Designing a nanobody against a bacterial MaoC-like protein

The nanobody in this run covered a patch of short helices and adjoining loops on a bacterial MaoC-like domain-containing protein. The patch offered aromatic rings, a few aliphatic side chains and glycines whose backbone lay open to a partner. All structures and all gains or losses in binding came from computation, and none was checked by experiment.

Target sequence: MAVTWDQVQEGQELPVLKKNCTTQQLVQWAAGSGDFYQIHYDKDFAIGTGLKGIIVHGALKNAFLGQLVHDWVGNNARIQKYGCSYRGMDYPNEDILCKGVVTKKYEEGGNKLVDLNVWTETADGNKTTPGTATVVFN

Starting nanobody: QVQLVESGGGLVQPRGSLRLSCAASGFTISTYPMSWYRQAPGKEREMVSTIFKGDGLENYSDSVKGRFTISRDNAKNTVYLHMNSLKPEDTAVYYCNAPHYKGIPWGQGTQVTVSS

A model of the two together, with the target as the first chain:
């Protein structure tokens, strides 16, 4: 379940985390986060800008990638650094696949560190939210 | 008075590049989604790209994706369209607009012609 330091290998893929957001969940996220940009809840607004409909908040997808990493390391590590960019759209009621790969395993200043590429993609393989993370193992 | 002025068009060879500008006055572009459109003779105006407010999520039509880049300079109140790898099919008058600012008049546009 949770990976240990000795089990980590560069090139290793994380277990896929699958998400699927309802429009109601987007409303809940907007209320909790304070992000009321109309592309997340107003279909006519979103379509008027060229989108196919309302879209999932970037920050919510960012949170999904945090969960991807935490599910992988459990209590064996903590996230030291983490960020992503919002390159594409994810729509409610469509699968969001959260994926990651180990890019570097190293020690620095007495710390056991792992760098990751993490991203979300559609069922068709379109990468929508690329990012990176660094975890520090106990 | 709300006004949009497009510029930067011209005649260019295939695979060439152009940068279009859209100078806005009478409103602040940073608070609206801003879009580029194009209209070829005998065709309806079509949206080719949108830049959203805030950190600038960008959307592109399939026909320009990977070749065109939208950007803005909020200090200059100006939206740009950077066009690369131009094709004869990109020949059109290009316009900018704010799709959710009601009553904003279309500008004159700027002609882009890609020679065949």
């Amino acid at each position: 379940m949770a990976v240990t330091w000795d089990q980590v290998q560069e090139g290793q893929e994380l277990p896929v985390l699958k998400k699927n957001c309802t429009t109601q969940q987007l409303v809940q996220w907007a209320a909790g986060s304070g992000d009321f940009y109309q592309i997340h809840y107003d279909k006519d607004f979103a379509i008027g800008t060229g989108l196919k409909g309302i879209i999932v908040h970037g920050a919510l997808k960012n949170a999904f990638l945090g969960q991807l990493v935490h599910d992988w390391v459990g209590n064996n590590a903590r996230i030291q650094k983490y960020g992503c960019s919002y390159r594409g759209m994810d729509y409610p009621n469509e699968d969001i696949l959260c994926k990651g790969v180990v890019t570097k395993k190293y020690e620095e200043g007495g710390n056991k560190l792992v760098d990751l590429n993490v991203w979300t993609e559609t069922a068709d393989g379109n990468k929508t939210t690329p990012g990176t993370a660094t975890v520090v193992f106990n | 008075q709300v006004q949009l002025v497009e510029s930067g068009g011209g005649l260019v060879q295939p695979r060439g590049s152009l940068r279009l500008s859209c100078a806005a006055s009478g409103f602040t572009i940073s608070t609206y989604p801003m879009s580029w459109y194009r209209q070829a003779p005998g065709k309806e105006r079509e949206m080719v790209s949108t830049i959203f407010k805030g950190d600038g999520l960008e959307n592109y039509s399939d026909s320009v994706k990977g070749r065109f880049t939208i950007s803005r300079d909020n200090a200059k109140n100006t939206v740009y369209l950077h066009m690369n790898s131009l094709k004869p099919e990109d020949t059109a008058v290009y316009y900018c607009n704010a799709p959710h600012y009601k009553g904003i008049p279309w500008g004159q546009g700027t002609q882009v012609t890609v020679s065949s």

Numbering runs sequentially along each chain and follows no antibody scheme. At the start, the binder's CDR2 met the target's Tyr37, Ile39, Thr49, Gly50, Leu51 and Met89. Pro33 in CDR1, Met47 in the framework and His100 in CDR3 sat along the target's helical stretch from Phe45 to Gly50. Each variant was made from the running best and compared with it.

The first variant, His100Trp in CDR3, was predicted to be very harmful. Histidine had hydrogen bonded to the backbone of the target's Phe45 and rested against Phe45 and Gly48. With tryptophan, no reliable complex could be modelled. The larger ring system may not have fitted so close to the helix.

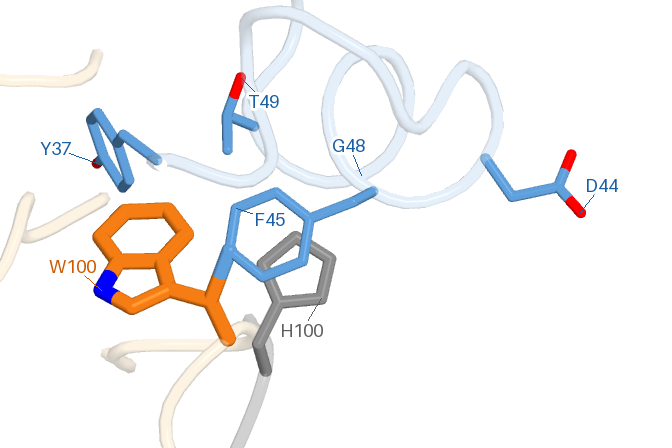
His100Trp near the target's Phe45 and Gly48, with the old side chain in gray, the new one in orange and target residues in blue. Dashes in these pictures mark polar contacts in a single prediction; only those that persist from model to model count as bonds in the text.

Leu57Thr, in CDR2, had a negative predicted effect. Leucine had leaned on the target's Met89, and the threonine variant gave no dependable pose. A shorter, more polar side chain probably made a poorer partner for methionine.

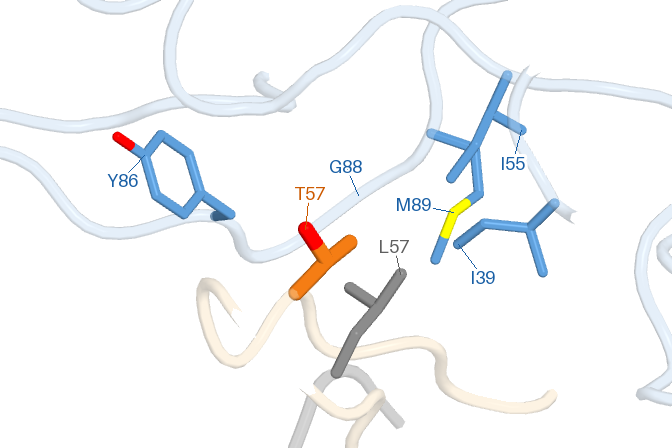
Leu57Thr with the target's Tyr86, Gly88 and Met89.

Pro33Asp, in CDR1, was predicted to be helpful. Proline had touched the target's Phe45 and Thr49. Aspartate gave up Phe45, kept Thr49 and added a hydrogen bond to the target's Tyr37. A carboxylate is a good acceptor for a tyrosine hydroxyl, which plausibly explains the gain. This variant became the running best.

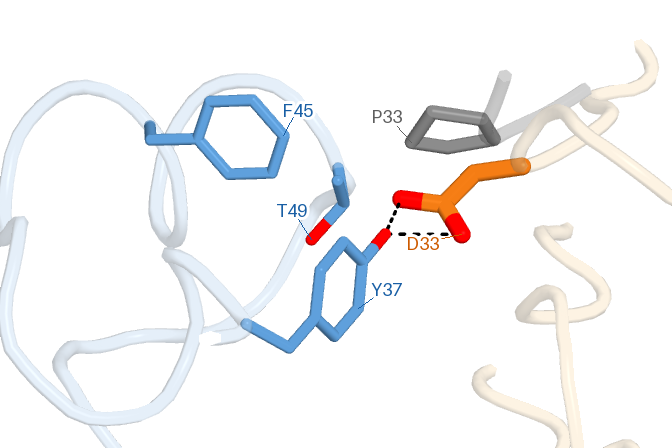
Pro33Asp with the target's Tyr37, Phe45 and Thr49.

Next came Pro99Lys in CDR3, which was predicted to be harmless but no improvement. Proline had only grazed the target's Gly48, and lysine only grazed Thr49, yet the whole binder shifted. Its Asp55 gained hydrogen bonds to the backbone of the target's Gly58 and Ala59, while approaching the like-charged Asp35. The binder's Met47 and Thr50 lost their hold on Thr49. These changes may have cancelled out, and proline stayed.

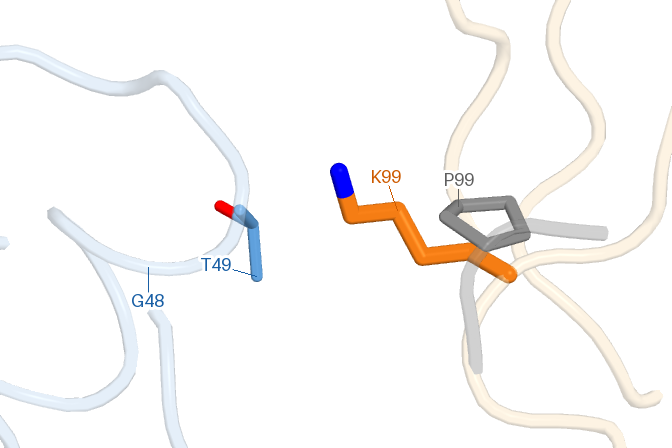
Pro99Lys with the target's Gly48 and Thr49, the old binder laid onto the new pose.

For Thr50Ser, in CDR2, the predicted effect was strongly negative. Threonine had both nestled against the target's Thr49 and hydrogen bonded to its backbone, whereas serine left the binder without a credible placement. Serine keeps the hydroxyl, so the missing methyl group may have mattered, either by filling space or by holding the side chain in position.

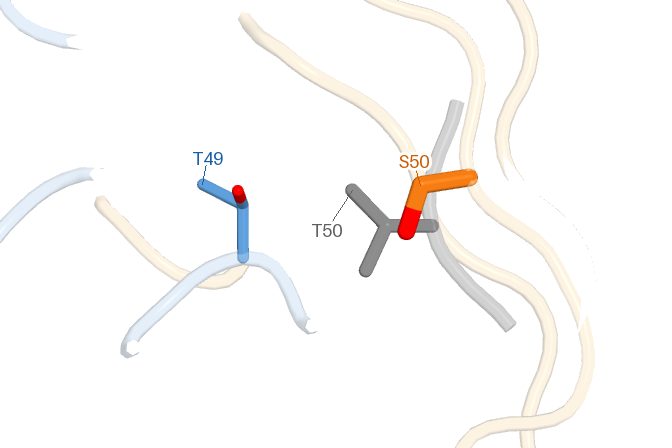
Thr50Ser beside the target's Thr49.

The CDR2 pair Asp55His/Leu57Asn was predicted to be harmful. Histidine lay against the target's Tyr86, as aspartate had. Leucine had covered the target's Gly88 and Met89, while asparagine touched Tyr86 and Met89, and the binder's Phe52 also reached Met89. A polar amide may have suited this spot less well than leucine, although the two replacements could not be judged separately.

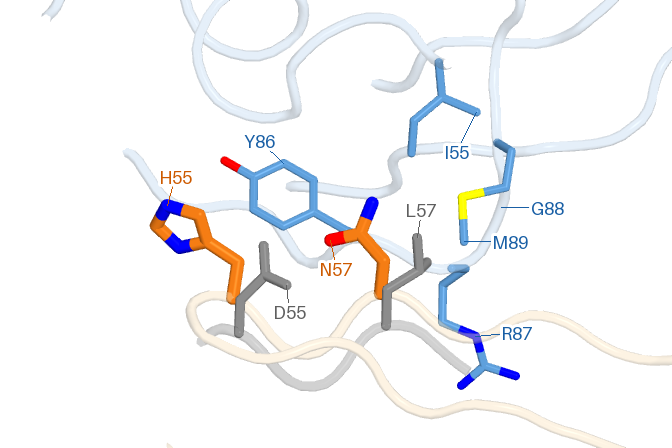
Asp55His/Leu57Asn along the target's loop from Tyr86 to Met89.

Leu57Thr was then tried on the running best that now carried Asp33, and was predicted to be harmful. Threonine met the target's Tyr86 instead of Gly88 and Met89, and the binder moved. Its His100 picked up the target's Thr49, but Met47 and Thr50 lost their contacts there, including the backbone hydrogen bond. Leucine's reach to Met89 seemed to help seat the rest of the interface.

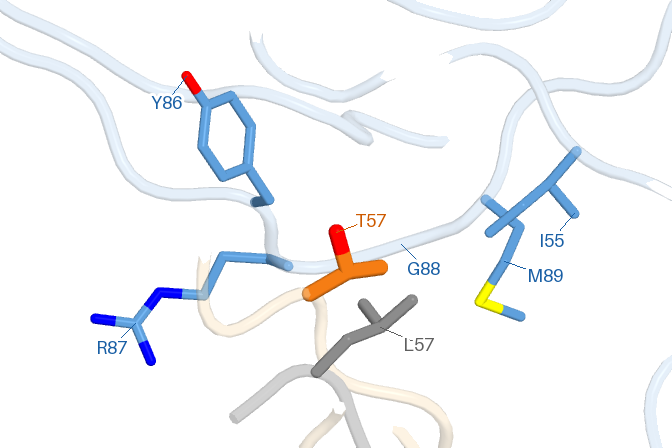
Leu57Thr with the target's Tyr86, Arg87, Gly88 and Met89.

The predicted effect of Asn59Ala, in CDR2, was negative. Asparagine had hydrogen bonded to the backbone of the target's Gly50 and touched Leu51. Alanine sat against both residues but has no polar side chain to make that bond. Elsewhere, the binder's Leu57 lost Met89 and its His100 lost the bond to Phe45, suggesting that the amide had steadied more than its own surroundings.

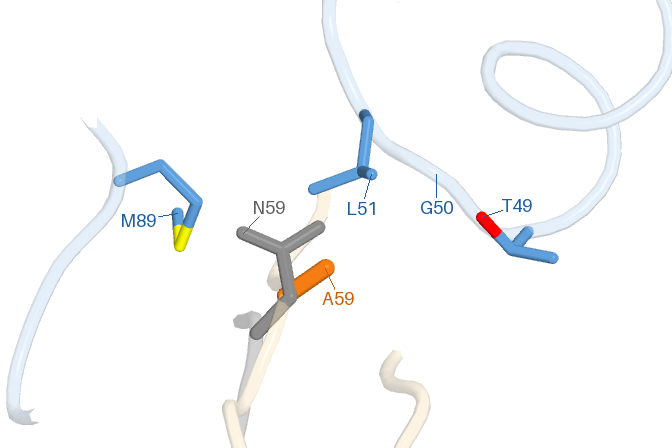
Asn59Ala with the target's Gly50, Leu51 and Met89.

Asp33Val/Thr50Ala, spanning CDR1 and CDR2, was predicted to be severely harmful. The original residues had hydrogen bonded to the target's Tyr37 and to the backbone of Thr49, respectively. Neither new side chain can form such bonds, and no trustworthy pose emerged. Since changing Thr50 alone had already had a similar result, this variant said little about valine at 33.

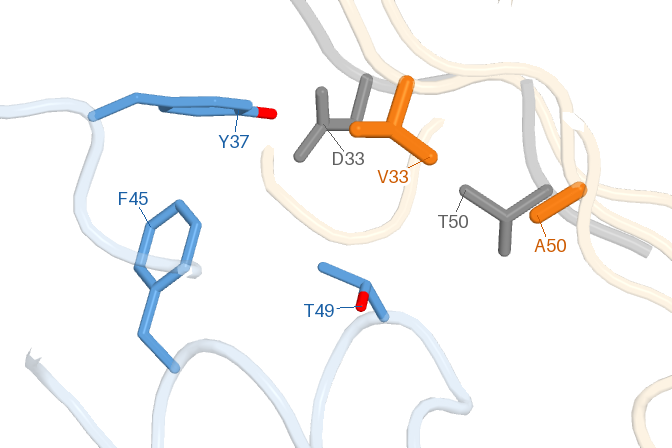
Asp33Val/Thr50Ala with the target's Tyr37, Phe45 and Thr49.

Lys53Val/Glu58Phe, both in CDR2, had a large negative predicted effect. Lysine had lain against the target's Tyr37, and glutamate had merely brushed Met89. The new pair could not be placed on the target with any certainty. Valine lacks lysine's length and charge, and phenylalanine adds bulk at the edge of the interface, so either or both could have been responsible.

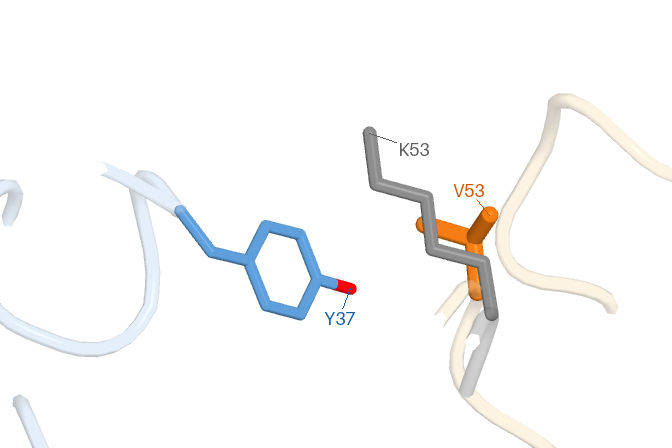
The Lys53Val replacement beside the target's Tyr37.

Back in CDR3, His100Asn was predicted to be helpful. Asparagine kept the hydrogen bond to the backbone of the target's Phe45, along with the packing on Phe45 and Gly48, so the contacts alone did not explain the gain. Taken with the tryptophan result, it suggested that a compact hydrogen bonding group fitted best here. Asn100 joined Asp33 in the running best.

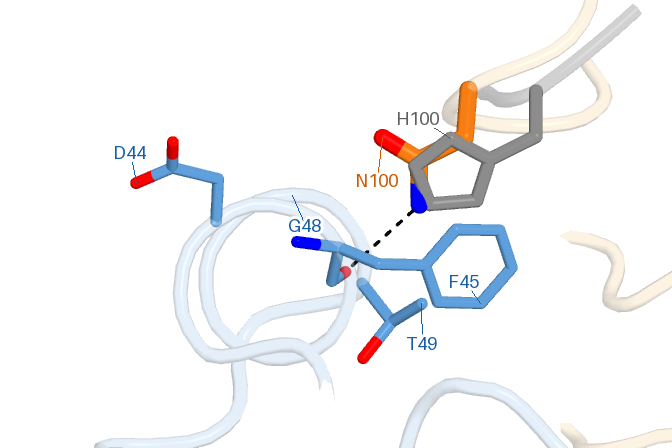
His100Asn with the target's Asp44, Phe45, Gly48 and Thr49.

Asp55Pro, in CDR2, was predicted to be harmless, with no clear benefit. Proline rested on the target's Tyr86 just as aspartate had, and there was added packing from the binder's Asp33 to Tyr37 and from its Asn59 to Met89. The charge at 55 seemed dispensable, but the replacement was not kept.

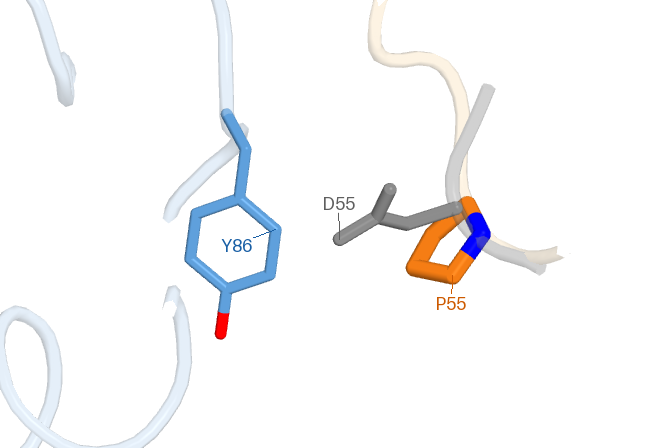
Asp55Pro beside the target's Tyr86.

Lys53Phe had a negative predicted effect. Both side chains touched the target's Tyr37, so no lost contact accounted for it. A flexible chain with a positive tip can interact favorably with an aromatic ring, and it may have suited this tyrosine better than a rigid, neutral one.

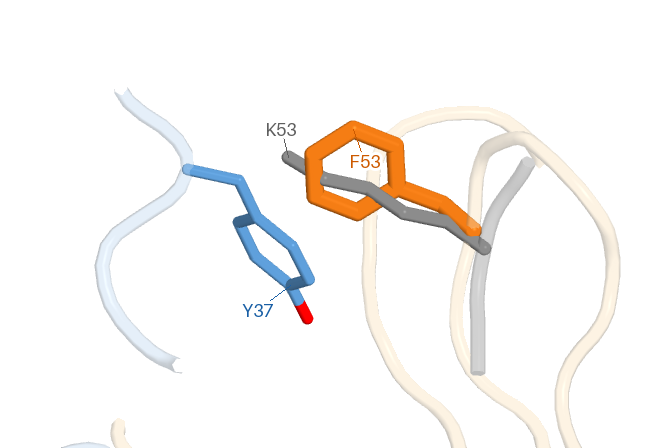
Lys53Phe beside the target's Tyr37.

The CDR2 combination Lys53Glu/Asn59His was predicted to be highly harmful. Glutamate still met the target's Tyr37. Histidine preserved the backbone bond to Gly50 and the contact with Leu51, and added packing on Gly50. The contacts therefore offered no explanation. Reversing the charge at 53, next to a tyrosine also engaged by the binder's Asp33, was one possible cause, and extra bulk at 59 was another.

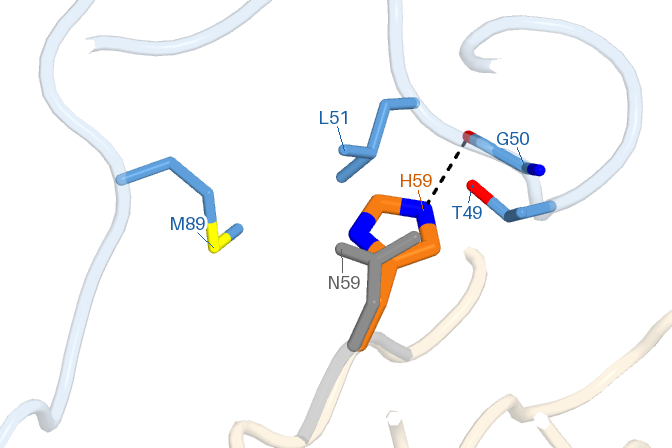
The Asn59His replacement with the target's Thr49, Gly50, Leu51 and Met89.

For Phe52Leu/Lys53Arg, also in CDR2, the predicted effect was positive. Leucine kept phenylalanine's contacts with the target's Ile39 and Thr49 but let go of Leu51. Arginine stayed on Tyr37, and the binder's Asp33 gained packing against Tyr37 and Thr49. The smaller leucine may have let the surfaces settle closer, or arginine's flat, charged end may have suited the tyrosine ring. Neither was tested alone, and both were carried forward.

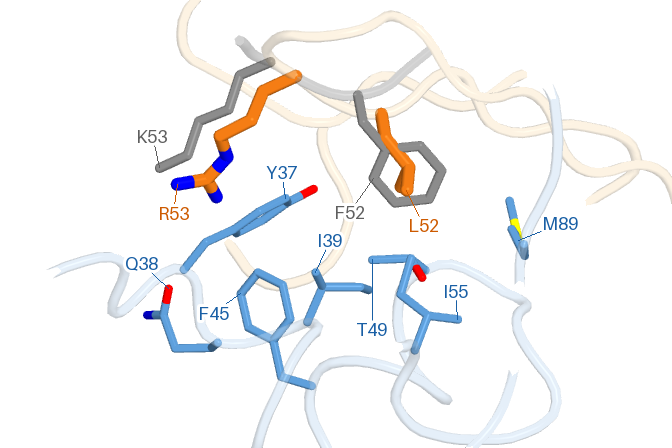
Phe52Leu/Lys53Arg with the target's Tyr37, Ile39, Phe45 and Thr49.

The best design overall was thus Pro33Asp/Phe52Leu/Lys53Arg/His100Asn. It was predicted to bind far better than the starting nanobody, and its interface was modelled with confidence.

Final nanobody: QVQLVESGGGLVQPRGSLRLSCAASGFTISTYDMSWYRQAPGKEREMVSTILRGDGLENYSDSVKGRFTISRDNAKNTVYLHMNSLKPEDTAVYYCNAPNYKGIPWGQGTQVTVSS

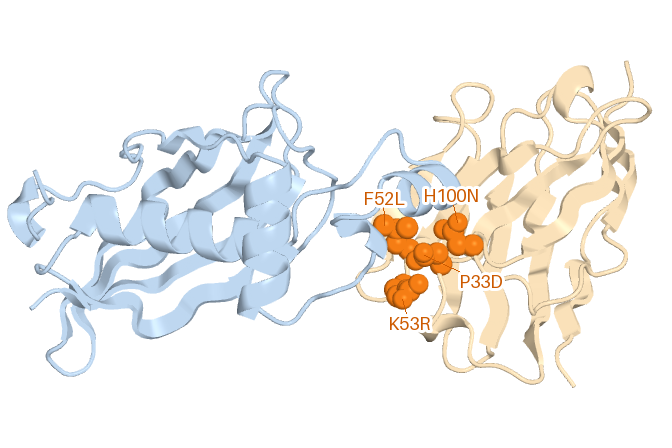
The whole final complex, with the target in pale blue, the binder in pale orange and the side chains that differ from the start as orange spheres.

The predictions favored a binder that gripped the target's backbone with compact polar residues: Asn100 at Phe45, Thr50 at Thr49 and Asn59 at Gly50. At the target's Tyr37, they favored an acceptor such as Asp33 and a long, positively charged side chain at binder position 53. Nonpolar packing completed the interface, with the binder's Met47 on Thr49, Leu52 on Ile39 and Thr49, and Leu57 on the loop from Arg87 to Met89. Binder positions 55 and 99 appeared more forgiving. The predictions argued against a bulky ring at 100, trimming Thr50, removing the hydrogen bond at 59, a shorter polar residue at 57 and phenylalanine at 53.